Side-chain edits in a minibinder against a phage tail assembly protein

The binder covered a mostly helical surface of the phage tail assembly protein, where hydrophobic side chains lay among acidic and basic ones. All structures and binding outcomes described here were computed rather than measured.

Target sequence: MESLLDSMTITLSRPFIIKGESCDTITIREPKLRDRIMFSNDKSGLEERTATMLARLANLEREDLYALPACDYDQIEAAFNELVKHPKDRHQI

Starting minibinder, 66 residues: QSLEAEAEEVYRRYRRLGGSAEPFIGADIDLIRETIEFADSVNDPAAIVLLQMLLRRKEREEAANQ

Predicted structure:
């Protein structure tokens, strides 16, 4: 599992089909100020706003996230929580 | 002491502790929901995501205990 300074890659619990391709991993990029601003401007319900932001960071559609097993969505949330910390405070994988 | 005031205090402690979840762990479901609303009012998606994860865990725990 590779963890770069500006992204984290999670390993899915099972292969997942995205646009006809089987994927074993999802990579989440570090959020930027623009992402916080876009989150603030989103008028959807809070759960949908969260999913929209995480999908953007993962370069996926929100519907792709809705189809994930809950344990894999939880991994995406955990990666986000690490990426918002100063790099020195992040957990090593 | 209002629930809103308590939620703001819990949120401020979370930030004073450098983003540690510790202040949220003992909060009941109503306090967690109120704290989510406060975090949203200050545009803090990091706090919101963490609190949403904790809320789901608390809800599962309450369902299992009933």
């Amino acid at each position: 599992m590779e963890s770069l300074l500006d992204s984290m890659t999670i390993t899915l619990s099972r292969p997942f089909i995205i646009k006809g391709e089987s994927c074993d991993t999802i990579t989440i990029r570090e959020p930027k100020l623009r992402d916080r601003i876009m989150f603030s401007n989103d008028k959807s319900g809070l759960e949908e706003r969260t999913a929209t932001m995480l999908a953007r960071l993962a370069n996926l559609e929100r519907e792709d996230l809705y189809a994930l097993p809950a344990c894999d969505y939880d991994q995406i949330e955990a990666a986000f929580n690490e990426l918002v910390k100063h790099p020195k405070d992040r957990h090593q994988i | 002491q209002s629930l809103e005031a308590e939620a703001e205090e819990v949120y401020r402690r979370y930030r004073r502790l450098g983003g540690s979840a510790e202040p949220f762990i003992g909060a009941d479901i109503d306090l967690i929901r109120e704290t989510i609303e406060f975090a949203d009012s200050v545009n803090d998606p990091a706090a919101i995501v963490l609190l949403q994860m904790l809320l789901r865990r608390k809800e599962r725990e309450e369902a299992a205990n009933q």

At the start, binder helix 4 supplied most of the interface. Its P45 rested against target R36, F39 and M53, A46 against target V84, I48 against target F39 and L46, and V49 against target E77 and F80. Further along, binder Q52 hydrogen-bonded to target T50, binder M53 lay against target E77, and binder R56 formed salt bridges with target D74 and E77. Outside this helix, binder D40 paired with target R49, and binder N43 met target S40 and hydrogen-bonded to the backbone of target R36.

Trial 1. Under A to G at position 46 and Q to R at position 52, both in helix 4, predicted binding improved over the starting design. G46 gave up alanine's packing against target V84 and only grazed target F80, N81 and V84, while binder P45 gained contact with target F80. R52 traded the hydrogen bond to target T50 for packing against target L46 and a salt bridge with target E47. Arginine's long aliphatic stem and charged tip plausibly suited these neighbours, but neither edit was tested alone. Both were carried forward.

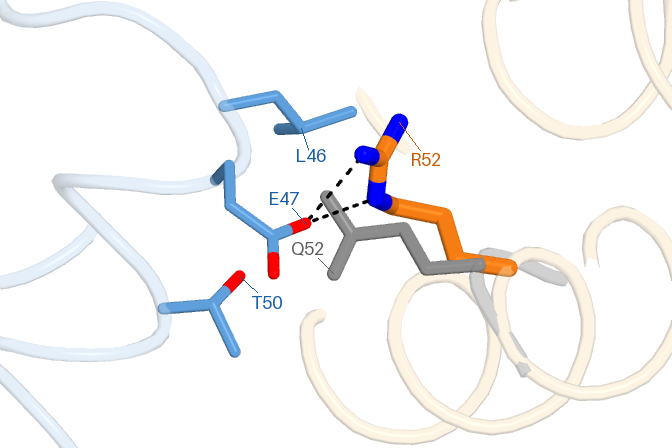
Q to R at position 52, with the old side chain in gray, the new one in orange, and target L46, E47 and T50 in blue. In every panel, a dashed line is a polar contact in that particular model; the text counts only contacts that most of the models share.

Trial 2. Following G to L at loop position 19, predicted binding was enhanced. Glycine had only brushed target K85, whereas leucine settled against target V84 and K85, probably covering the valine and the aliphatic part of the lysine. The edit was kept.

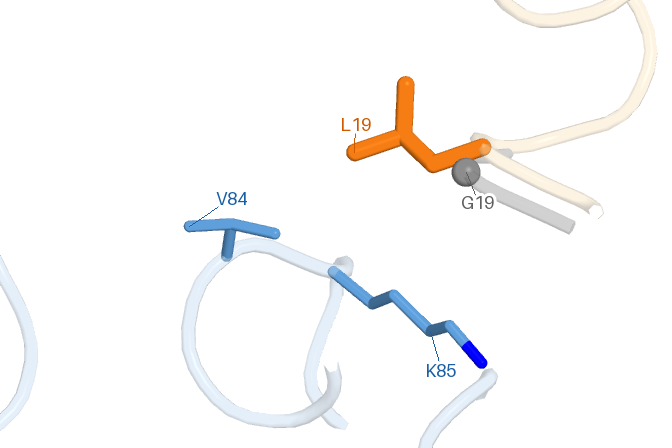
G to L at position 19, with target V84 and K85.

Trial 3. The binder was altered by I to Y at position 36 in helix 3, and by P to F at position 45 and R to Y at position 56 in helix 4. Its modelled grip was thereby greatly loosened. The complex could not be modelled reliably, leaving the new contacts unknown. Phenylalanine may have crowded the proline's site among target R36, F39, M53 and F80, and tyrosine lacked the charge that had paired with target D74 and E77. The effects could not be separated, and all were discarded.

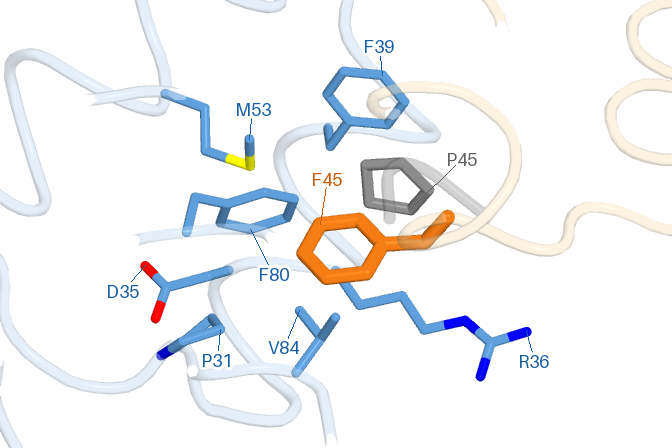
P to F at position 45, with target residues including R36, F39, M53 and F80.

Trial 4. Predicted binding under G to A at loop position 18 was severely impaired. Glycine had lightly touched target K85 and D89, but alanine held no stable contact. Binder L19 left target V84 and K85, while binder E6 paired with target K85 and approached the like-charged target E82. These changes suggested that the loop had been displaced. The variant was set aside.

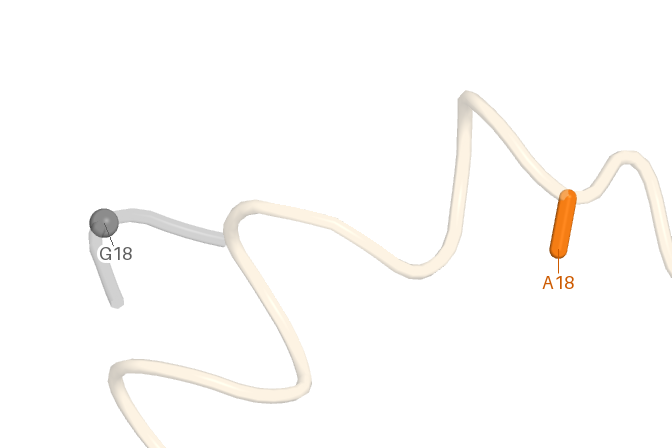
G to A at position 18, with the old binder laid onto the new pose and no target residue near enough to draw.

Trial 5. Following G to A at position 18 and D to S at position 28, both in loops, with M to R at position 53 in helix 4, predicted binding was enhanced. Binder R53 kept methionine's contact with target E77, reached target A78, and took over the salt bridge to target D74 from binder R56. Binder A18 now lay against target D89, the binder G46 backbone hydrogen-bonded to target N81, and position 28 remained without a stable contact. Since A18 alone had fared badly, arginine on the acidic patch was a plausible contributor, although it was not isolated. This variant became the best design so far.

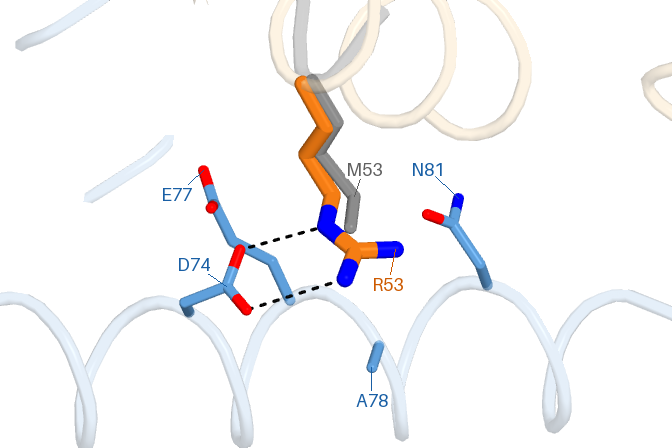
M to R at position 53, with target D74, E77, A78 and N81.

Trial 6. The binder was altered by I to V at position 36 in helix 3. Its predicted grip stayed about as it was. Both side chains merely skimmed target L46, so the extra carbon of isoleucine seemed to matter little. I36 was retained.

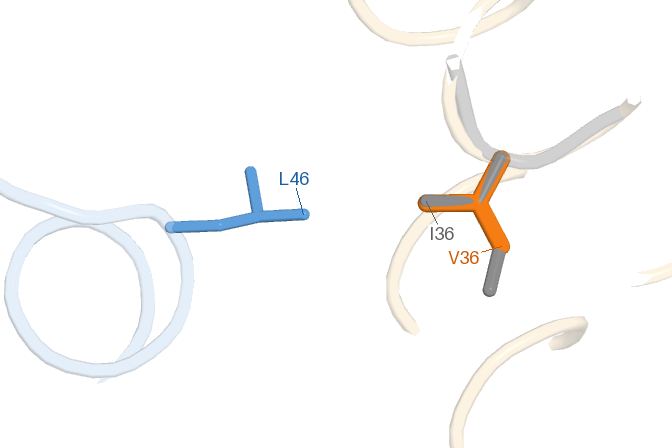
I to V at position 36, with target L46.

Trial 7. Computed binding under Q to S at position 1, the amino terminus, was strongly impaired. Neither residue engaged the target. Nevertheless, binder L19 lost target V84 and K85, binder R53 lost its bridge to target D74, and binder E6 neared target E82. Local contacts did not explain these distant shifts, and the edit was dropped.

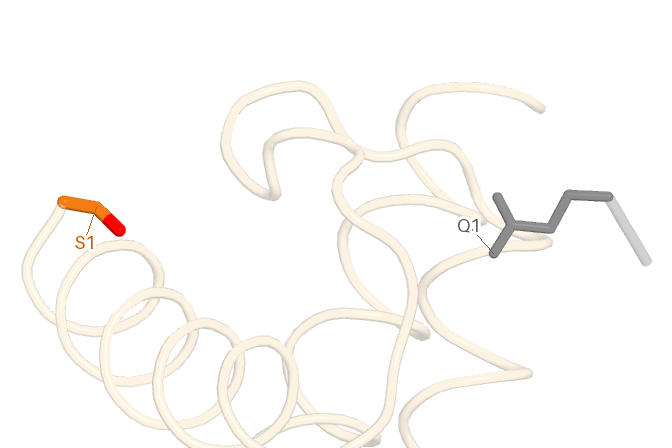
Q to S at position 1, with the old binder superposed on the new pose.

Trial 8. Following I to A at position 48, L to A at position 50 and R to M at position 52, all in helix 4, predicted binding was reduced. A48 kept target L46 but lost target F39, and A50 only grazed target N81, where leucine had packed. M52 stayed against target L46 but gave up target E47. A new salt bridge between binder R53 and target E77 apparently did not offset these combined losses. None of the edits was kept.

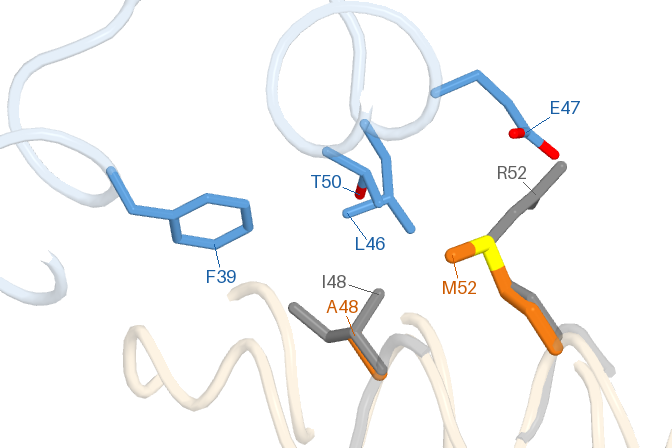
R to M at position 52 and I to A at position 48, with target F39, L46, E47 and T50.

Trial 9. The binder was altered by Y to H at position 11 in helix 1. Its modelled grip became much looser. Neither ring had a lasting target contact, but binder L19 exchanged its packing against target V84 and K85 for contact with target D89 and a backbone hydrogen bond to target K85. Binder V49 also reached target N81. Tyrosine may have helped position the loop from within the binder, and it was retained.

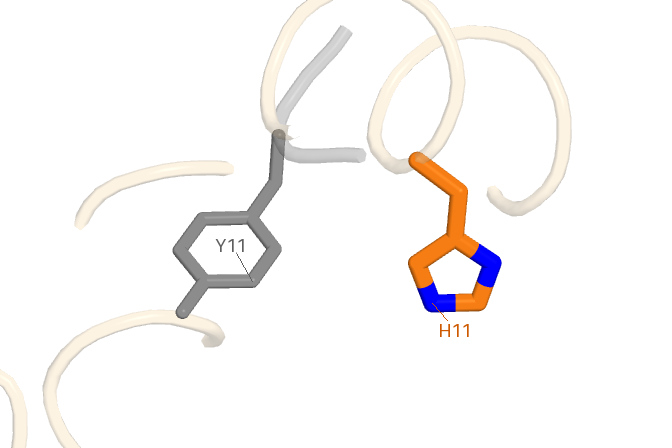
Y to H at position 11, with the old binder laid onto the new pose.

Trial 10. Predicted binding under E to R at position 6 in helix 1 was greatly impaired. Neither side chain steadily contacted the target, yet binder L19 moved from target V84 toward target D89. Any effect of the charge reversal thus appeared indirect. The edit was discarded.

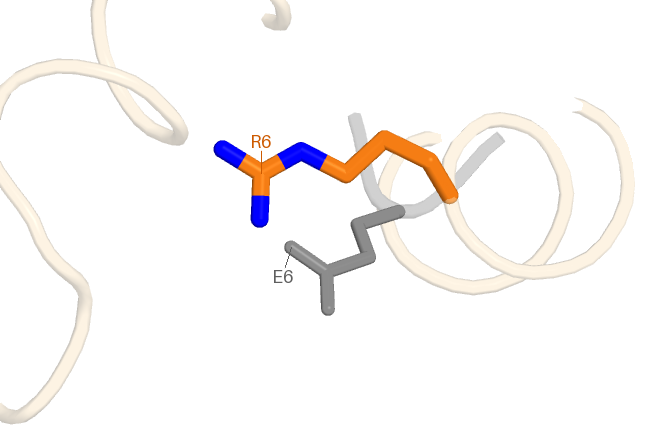
E to R at position 6, with the old binder overlaid on the new pose.

Trial 11. Following Y to H at position 11 in helix 1 and I to L at position 25 in helix 2, computed binding was sharply reduced. Both positions stayed off the interface. Binder L19 again lost target V84, gaining target D89 and a backbone hydrogen bond to target K85, while binder R53 bridged to target E77. The loop contacts resembled those of trial 9, suggesting that L25 offered no rescue. Neither edit was kept.

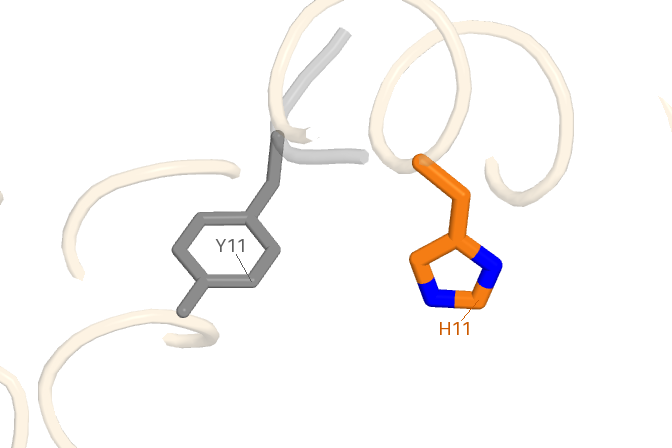
Y to H at position 11, with the old binder superposed on this variant's pose.

Trial 12. The binder was altered by Y to H at position 11 in helix 1, and by I to V at position 48 and L to A at position 51 in helix 4. Its predicted grip was greatly loosened. V48 still met target L46 but no longer reached target F39, and positions 11 and 51 had no stable target contact before or after. The loss could not be assigned to one edit, and all were dropped.

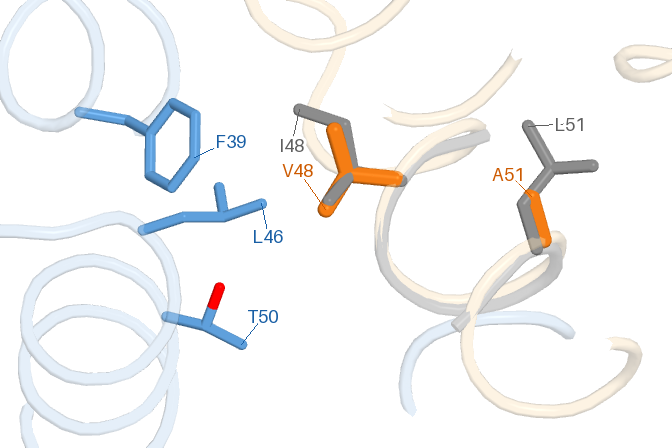
I to V at position 48 and L to A at position 51, with target F39, L46 and T50.

Trial 13. Modelled binding under I to V at position 48 alone was severely impaired. Valine kept target L46 but lost target F39, suggesting that isoleucine's reach to the aromatic ring mattered. Alanine had lost the same contact at a smaller cost amid the other edits of trial 8, so length alone did not explain the size of the drop. I48 was retained.

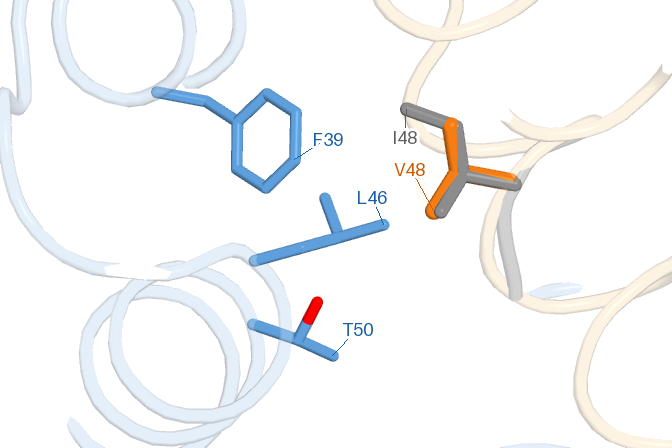
I to V at position 48, with target F39, L46 and T50.

Trial 14. Following E to L at position 59 in helix 4, predicted binding was greatly reduced. Neither residue held a target contact. Elsewhere, binder L19 left target V84 and K85, binder R53 lost its bridge to target D74, and binder E6 paired with target K85 close to the like-charged target E82. How the edit caused this was unclear, and it was discarded.

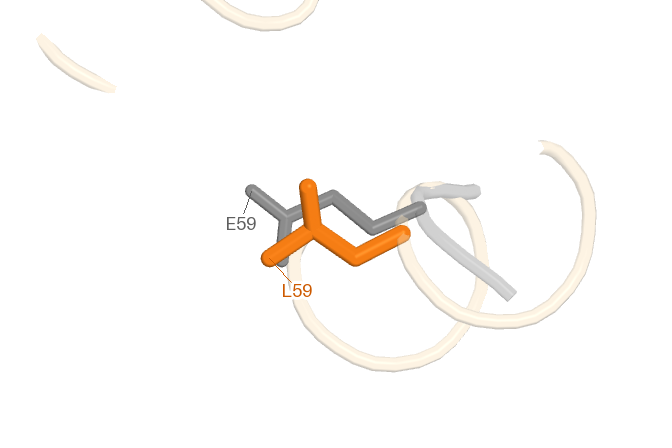
E to L at position 59, with no target residue near enough to draw.

Trial 15. The binder was altered by E to R at position 4 in helix 1 and I to V at position 48 in helix 4. Its computed grip was much weakened. Binder E4 had made no stable target contact, and the variant could not be placed with confidence. Shortening binder I48, which had rested against target F39 and L46, may have sufficed, as in trial 13. Both edits were dropped.

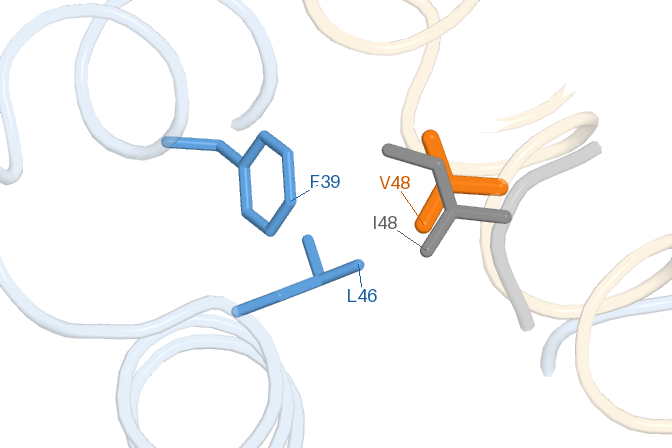
I to V at position 48, with target F39 and L46.

Trial 16. Predicted binding under K to R at position 58 in helix 4 was essentially preserved. Neither residue engaged the target, and the conserved charge probably made the exchange tolerable. K58 was retained.

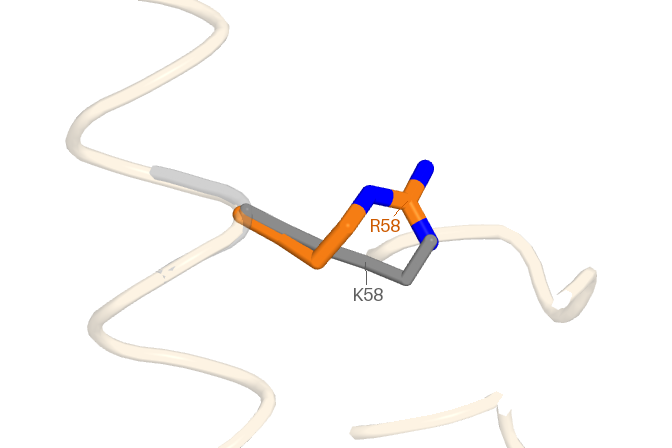
K to R at position 58, with no target residue close enough to show.

The best design overall came from trial 5 and carried A18, L19, S28, G46, R52 and R53. It was predicted to bind far better than the starting design, with a confidently modelled interface.

Final sequence: QSLEAEAEEVYRRYRRLALSAEPFIGASIDLIRETIEFADSVNDPGAIVLLRRLLRRKEREEAANQ

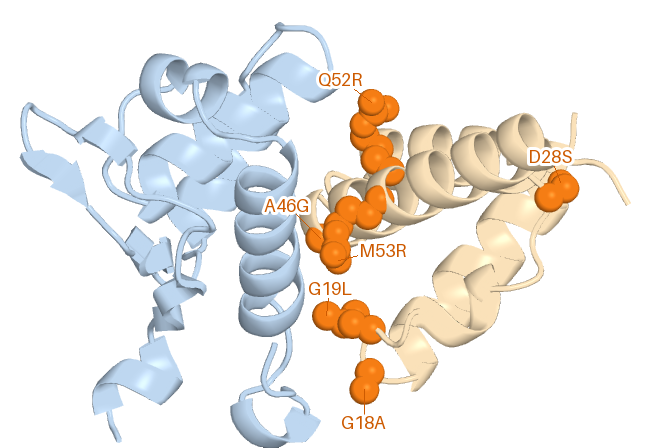
The final complex, with the target in pale blue, the binder in pale orange, and side chains that differ from the start as orange spheres.

For this target, the predictions favored a compact hydrophobic face on binder helix 4: proline at 45 against target F39, M53 and F80, isoleucine at 48 spanning target F39 and L46, and valine at 49 against target E77 and F80. Glycine at 46 and leucine at 50 met target N81. The favored design set arginines at 52, 53 and 56 opposite target E47, D74 and E77, and kept binder D40 by target R49 and binder N43 by target R36, although none of these was tested alone. A leucine at loop position 19, covering target V84 and K85, was favored in its own right.

The predictions disfavored shortening position 48, introducing aromatics together at 36, 45 and 56, and placing alanine at 18 without its companion edits. They also disfavored edits away from the interface that were accompanied by binder L19 slipping off target V84.